# Side-chain changes in a minibinder against sporozoite protein P36

The target was the 6-Cys domain of sporozoite surface protein P36 from Plasmodium yoelii yoelii.

Target sequence: YIKGCDYGNNQGKYKFLTKPVKYTSNPICEIDAYPGDVVGINCNSYTTKMQGARLEPEGCFAMVYFSILTMKFIKTNVNNIMPNAKYYPDLASHPGNQNSKIFLTSYLLIPNEVDRDILIYCNCSYNGNKGLAIYRIFSTKA

Starting minibinder sequence: MKEELQELINEYAFQISILKLKGRGDERLIRKAKKVRKSLKQLIEELENGTKSKSKVRKELDSLKKTLDRVNKELEKAIQ

Structure prediction before any mutation:
Amino acid sequence: YIKGCDYGNNQGKYKFLTKPVKYTSNPICEIDAYPGDVVGINCNSYTTKMQGARLEPEGCFAMVYFSILTMKFIKTNVNNIMPNAKYYPDLASHPGNQNSKIFLTSYLLIPNEVDRDILIYCNCSYNGNKGLAIYRIFSTKA
Amino acid sequence: MKEELQELINEYAFQISILKLKGRGDERLIRKAKKVRKSLKQLIEELENGTKSKSKVRKELDSLKKTLDRVNKELEKAIQ
Repeated sequence: YIKGCDYGNNQGKYKFLTKPVKYTSNPICEIDAYPGDVVGINCNSYTTKMQGARLEPEGCFAMVYFSILTMKFIKTNVNNIMPNAKYYPDLASHPGNQNSKIFLTSYLLIPNEVDRDILIYCNCSYNGNKGLAIYRIFSTKA
Repeated sequence: MKEELQELINEYAFQISILKLKGRGDERLIRKAKKVRKSLKQLIEELENGTKSKSKVRKELDSLKKTLDRVNKELEKAIQ
């Protein structure tokens, strides 16, 4: 089961992902994820409105901003917090810029066992906007 | 003003997310967080369409942030 955040305008290609909600100029997307889920982010668009788009941290979901449920976040490799999580970039989502190792669309497989509740986020930055994608990862504990 | 509003919106999103994770199964806390989100959205709309002055919006935003911080602290205490 795949869920996640779609900041792009790709003519329905990613409509299975959630469109972020705008409160002011910067949209916010909030996803609840459970063990075994696949979450996604699309920061890729066919329109000029998102020219120069990038994910923050670079290489999201391989790198994420992470918290153990505080207001303090650190940048970390996702495997430091979930060793069995698997990162799947969409190779076709490489930005038009040459030499970039950054994929604007990617997926993360949440392991079948998650031993604590985890909060991660990434940004989709474009045209002076900073879209916020929040993933609430629930543990296998009750 | 808009930048400050965006920062507050981001803070509420993170605090609501923390509340949802820490308070799962606690419908009262989740309901309180949802009310704050609704109030924030309405207030921002009133600022953008000119229904409220910047000064009044600032006071109400500060109050919403304080309310969310208090609820989060109560959750942390209850879990400890």

All structures and binding effects described here were computed, not measured.

## The flanks of the interface

The first trial made the change K41F in the binder's helix 2, where the lysine had rested against target Y23. K41F was predicted to improve affinity for the target and was carried forward. The phenylalanine lay against target N26 instead, while binder Q6 stopped packing against that residue and binder I9 left target Y23. The gain may have come from the ring, or simply from removing a positive charge.

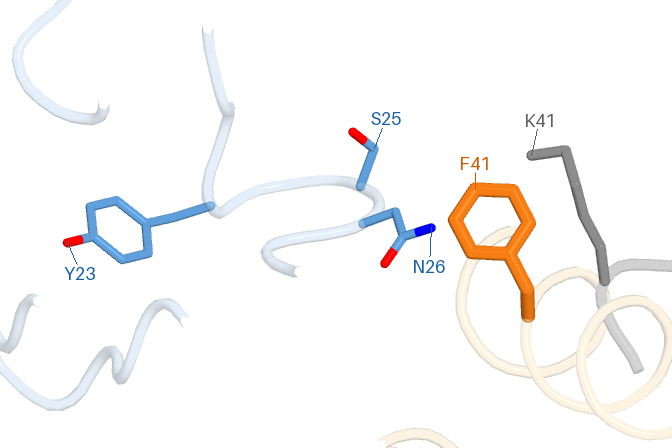
K41F beside target Y23, S25 and N26, with the old side chain in gray, the new one in orange and target residues in blue. The close-ups each come from a single predicted structure, whose polar contacts are dashed; the text goes by what most predictions agree on, which may be fewer bonds.

Next came Q6K/L75F. In helix 1, Q6 had only grazed target I28, and in helix 3, L75 had no lasting target contact. The Q6K/L75F variant bound more strongly in the prediction and became the best design so far. K6 settled against target N26, F75 reached target M71, and binder N10 gained a hydrogen bond to target N26. Aromatic rings pair well with methionine, which could explain the gain, but neither change was tested alone.

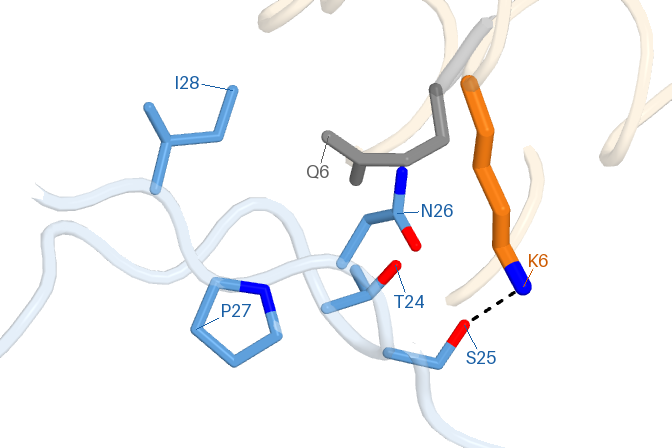
Q6K with the target stretch from T24 to I28.

## Helix 1 and the loop beyond it

A13N replaced a helix 1 alanine that sat against I28, on a target strand. Its predicted effect on target binding was a large impairment. The asparagine touched target I28 and L132, but binder N10 lost both its hydrogen bond to target N26 and its contact with L132, and binder I18 left target M71. A larger, polar side chain probably fitted poorly against this hydrophobic surface and disturbed its neighbours. A13 stayed.

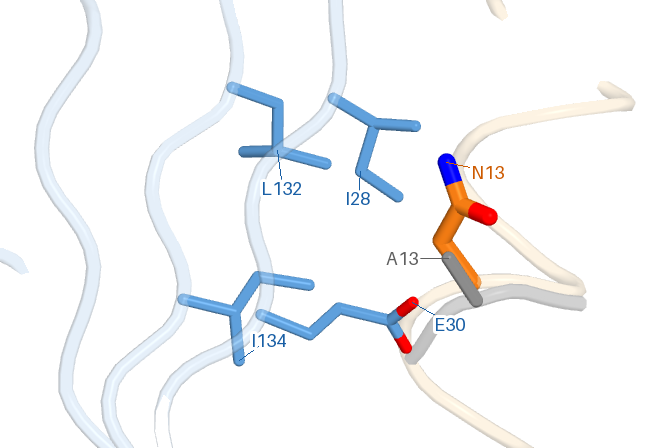
A13N among target I28, E30, L132 and I134.

G23T altered the loop after helix 1, at a glycine with no stable target contact. The bottom line on G23T was much poorer predicted binding, so the glycine was kept. The threonine also found no partner. Binder K20 gained a salt bridge to target D32 and binder R24 reached target F138 and S139, while binder F75 lost target M71. These contacts did not readily explain so large a drop. Glycine can adopt backbone angles that are unfavourable for threonine, and the turn may have needed them.

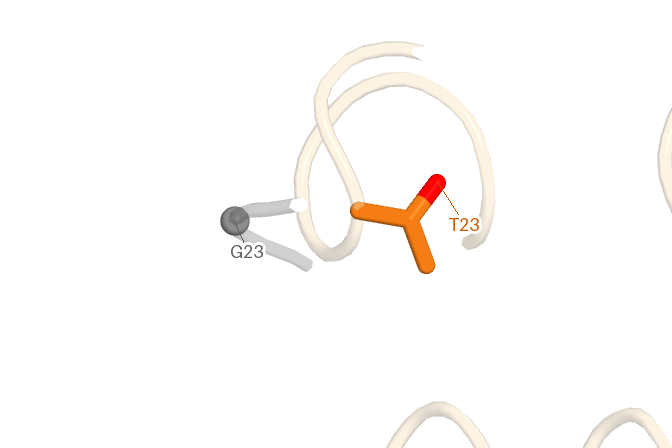
G23T in the binder's loop, with no target residue near enough to draw.

L21N changed a helix 1 leucine nestled among target L69, D117, L119, R136 and F138. With L21N on the binder, computed binding fell far below that of the best design so far. The asparagine made a hydrogen bond to the backbone of target I137 but no longer touched D117 or L119, and binder K22 lost target L69. The new bond probably could not repay the lost hydrophobic packing and the cost of taking an amide out of water. L21 was retained.

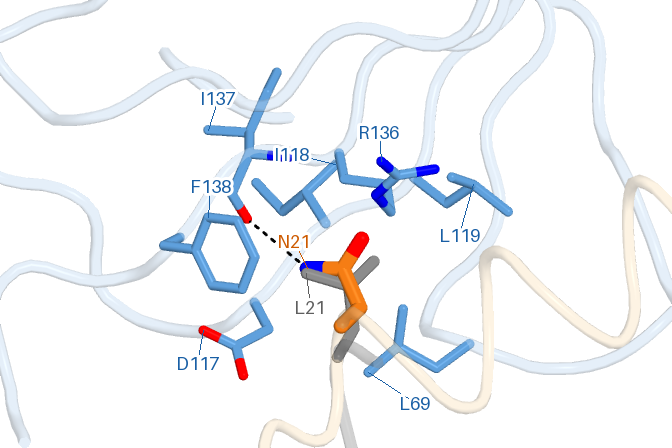
L21N with target L69, D117, L119, R136, I137 and F138.

N10F replaced a helix 1 asparagine that hydrogen-bonded to target N26 and leaned on target L132. The change was predicted to leave affinity about as it was, and it was not adopted. The ring gave up the hydrogen bond and spread across target N26, I28, K130 and L132. Broader packing seemed to offset the lost polar interaction, so touching more residues brought no net advantage.

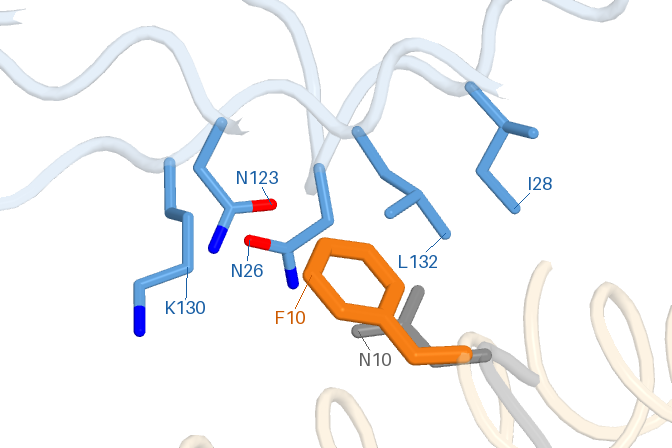
N10F with target N26, I28, N123, K130 and L132.

D26Y/K73R combined a change in the binder's loop with one in helix 3, at positions that had no regular contact with the target. The D26Y/K73R variant was expected to bind about as strongly as the best design so far, which stayed in place. Neither new side chain engaged the target, the likely reason for the tie. Shifts elsewhere, including a hydrogen bond from binder K6 to the backbone of target S25, gave no overall benefit.

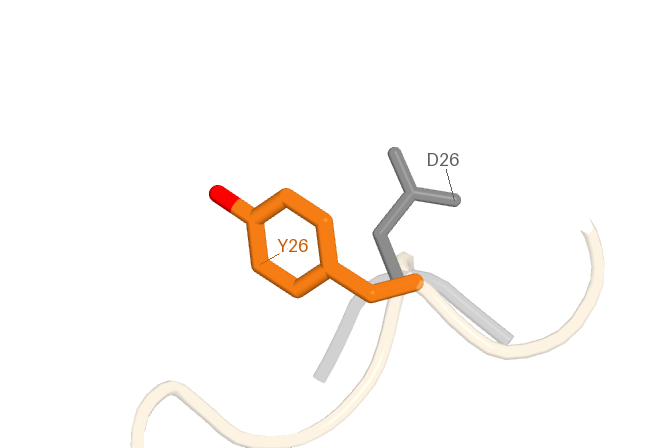
D26Y, with no target residue close enough to show.

## The helix 2 edge

E48N removed the charge from a helix 2 glutamate that lay against target T24. For target binding, the prediction was a wash, and E48 remained. The asparagine only brushed target S25. Elsewhere, binder K22 traded target L69 for D117, and binder I18 lost target M71. The glutamate's contact at this edge probably contributed little.

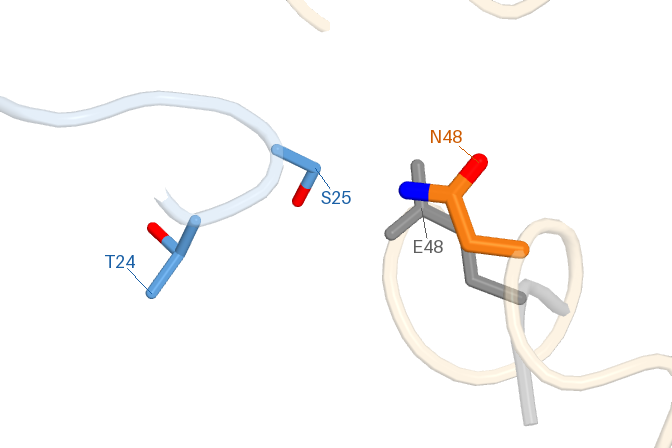
E48N beside target T24 and S25.

F41E returned to binder position 41, whose phenylalanine rested on target Y23 in the model of the best design so far. The verdict on F41E was improved predicted binding, and it was carried forward with Q6K/L75F. The glutamate made no persistent target contact, although binder K6 gained one with target S25, so the contacts offered little explanation. Electrostatics might account for both results at this position. Target K22 lay nearby, and the design improved as the binder's side chain went from positive to neutral, then from neutral to negative.

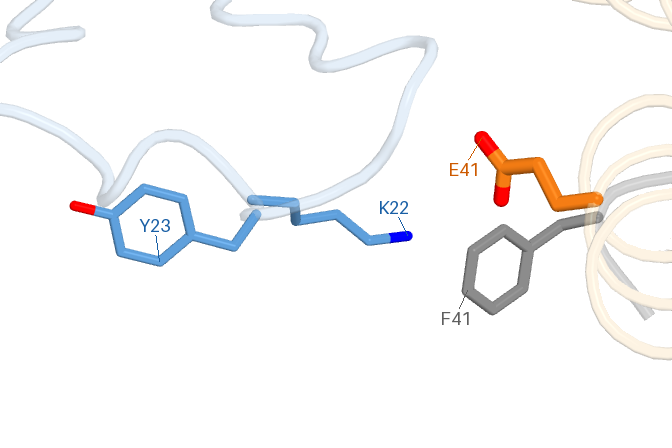
F41E near target K22 and Y23.

## Around target M71, and along helix 3

E11S shortened a helix 1 glutamate that touched target M71. With E11S on the binder, modelled binding was level with the best design so far, and the change was set aside. The serine hardly reached M71, while binder Q15 moved onto that residue and binder I18 moved off it. The glutamate's contact appeared dispensable, perhaps because a charged side chain offers little to a methionine.

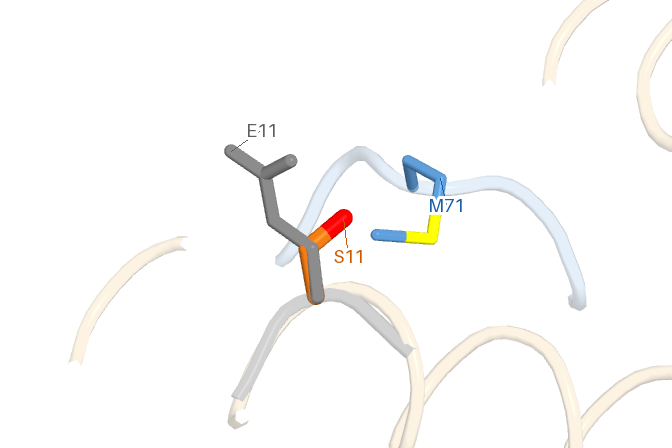
E11S next to target M71.

F14W enlarged a helix 1 ring that sat in a hydrophobic patch formed by target M71, F73, Y121, L132 and I134. The predictions suggested that F14W probably weakened affinity, so F14 stayed. Tryptophan touched the same residues, but binder I18, L21 and K22 all lost target L69. The bulkier ring may have shifted the helix enough to loosen packing further along it.

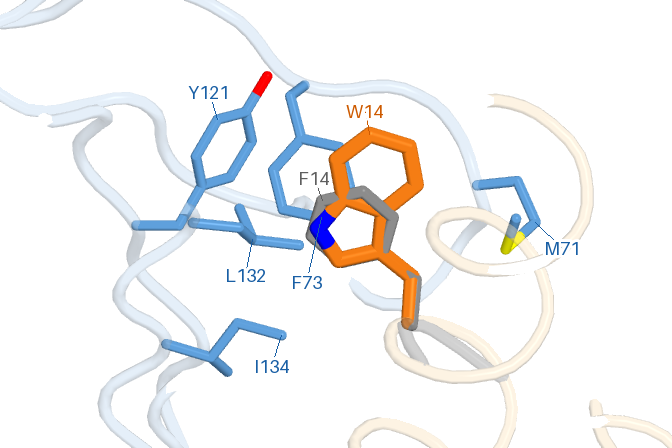
F14W among target M71, F73, Y121, L132 and I134.

S63G/D69K changed two helix 3 residues, neither in sustained contact with the target. This variant was predicted to bind about as strongly as the best design so far and was not kept. G63 and K69 likewise stayed clear of the target. Binder E45 gained a salt bridge to target K22, while binder E48 lost a hydrogen bond to target S25. Glycine usually destabilizes a helix, and aspartate to lysine reverses a charge, but the pair seemed tolerable away from the interface.

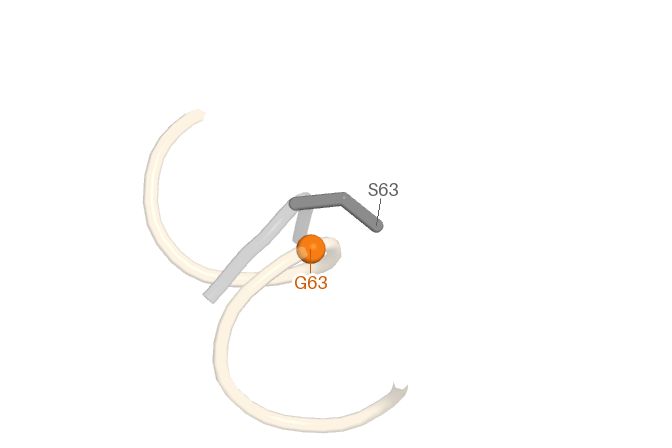
S63G, with no target residue within drawing range.

Q15W/I18W placed two tryptophans in helix 1. Q15 had only skimmed target M71, whereas I18 had fitted against target L69, T70, M71 and L119. The computed effect on target binding was an impairment, and the pair was dropped. W15 rested on M71. W18 hydrogen-bonded to target S67 and kept L69 and L119, but lost T70 and M71. Binder L21 also left target L69, and binder F75 left target M71. The added bulk plausibly crowded this target loop, though the loss could not be assigned to either change alone.

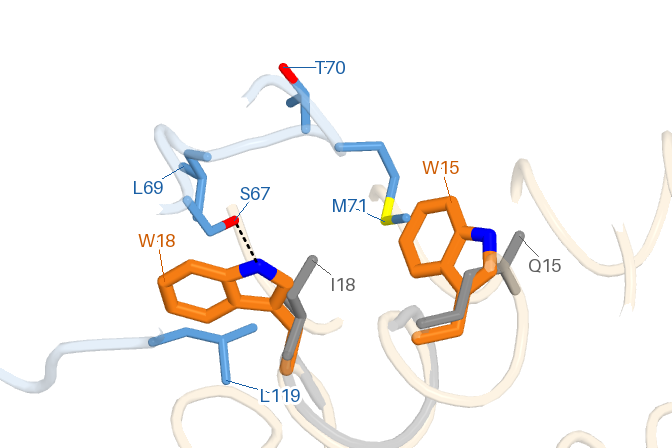
Q15W/I18W with target S67, L69, T70, M71 and L119.

F14L put a smaller, branched side chain in place of the binder ring that touched target M71, F73, Y121, L132 and I134. The upshot of F14L was poorer predicted binding, and it was discarded. Leucine lost L132 while keeping the rest of the patch. Hydrophobicity alone was apparently insufficient, and the side chain also needed enough reach to span the site.

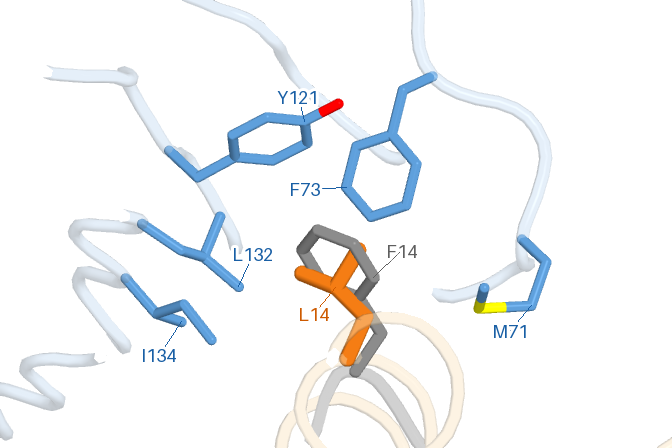
F14L with target M71, F73, Y121, L132 and I134.

F14M swapped the same phenylalanine, on the same patch, for a flexible, unbranched side chain. With F14M on the binder, predicted binding was about flat against the best design so far, which kept F14. Methionine preserved all of the ring's contacts, including target L132, and the binder's contacts with target L69 survived. Together, the variants at position 14 suggested that fit mattered more than aromaticity: leucine fell short, tryptophan was probably too bulky, and methionine could adapt.

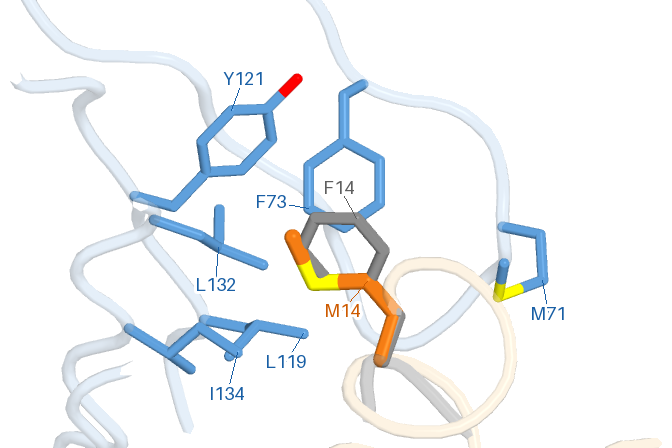
F14M with target M71, F73, L119, Y121, L132 and I134.

## The periphery of the interface

K34E/N72D added negative charge to helices 2 and 3, at residues that did not consistently touch the target. The pair was predicted to leave affinity essentially unchanged and was not carried forward. Neither acidic side chain found a partner, although binder Q15 met target M71 and binder E48 packed against target S25. If charge explained the gain at position 41, the effect was probably local, since a more negative binder gained nothing here.

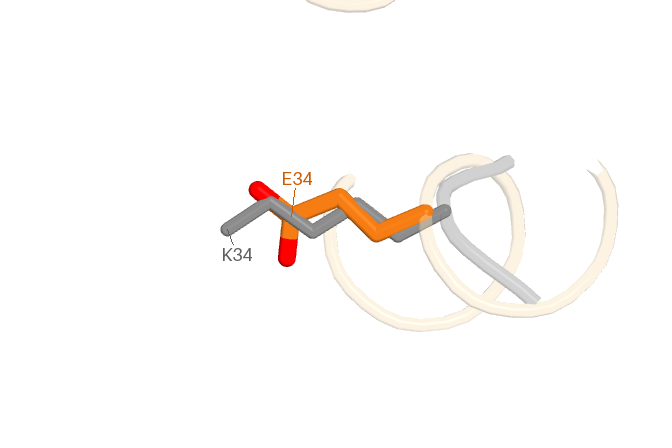
K34E, with no target residue near enough to appear.

K2E reversed a charge at the start of helix 1, where the lysine had made glancing contact with target S25. The K2E variant was expected to bind about as strongly as the best design so far, so K2 stayed. The glutamate had no lasting target contact. Binder E45 and E48 reached target T24, while binder K6 lost its packing against target S25. Contacts with this target segment had shifted in many trials, suggesting that several arrangements served about equally well.

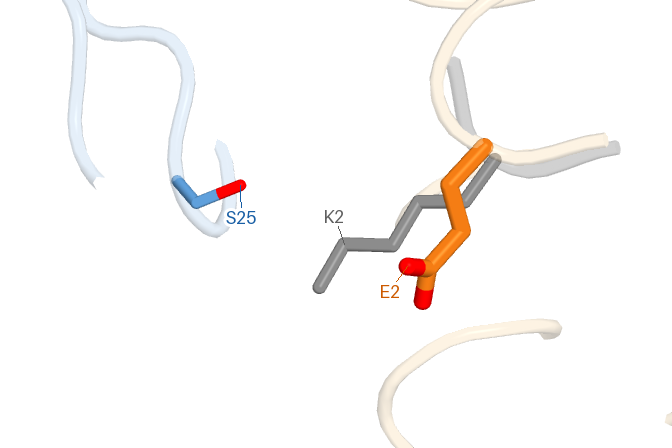
K2E near target S25.

## The interface as a whole

The best design overall carried Q6K/K41E/L75F relative to the start. It was predicted to bind far better than the starting design, and its interface was modelled with confidence.

Final sequence: MKEELKELINEYAFQISILKLKGRGDERLIRKAKKVRKSLEQLIEELENGTKSKSKVRKELDSLKKTLDRVNKEFEKAIQ

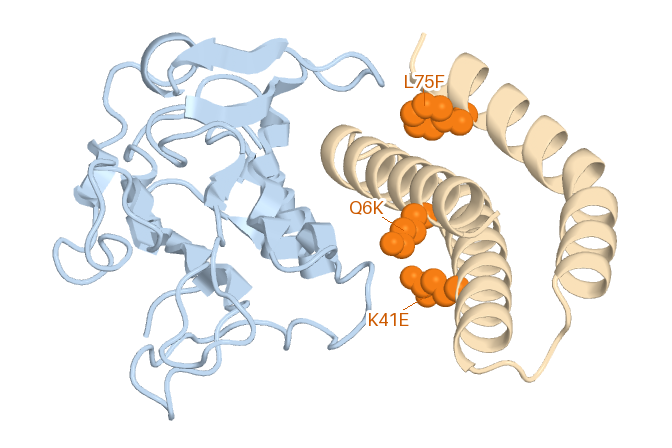
The whole final complex, with the target in pale blue, the binder in pale orange and the side chains that differ from the start as orange spheres.

The predictions favored a binder whose helix 1 laid closely fitting hydrophobic side chains across the target's strands and its L69 to F73 loop. Binder position 13 suited a small alanine against target I28. Position 14 suited phenylalanine or methionine, spanning target M71, F73, Y121, L132 and I134. Isoleucine at 18 covered target L69 to M71 and L119, and leucine at 21 filled the space among target L69, L119, R136 and F138. Glycine was preferred to threonine at loop position 23, despite making no lasting contact.

Around that core, the predictions favored binder K6 and F75 as a pair, meeting target N26 and M71 respectively, and glutamate at position 41. Position 10 accepted either a hydrogen-bonding asparagine or a phenylalanine, and the changes tried at 2, 11 and 48 mattered little. The predictions argued against asparagine at 13 or 21, leucine and probably tryptophan at 14, paired tryptophans at 15 and 18, and lysine at 41.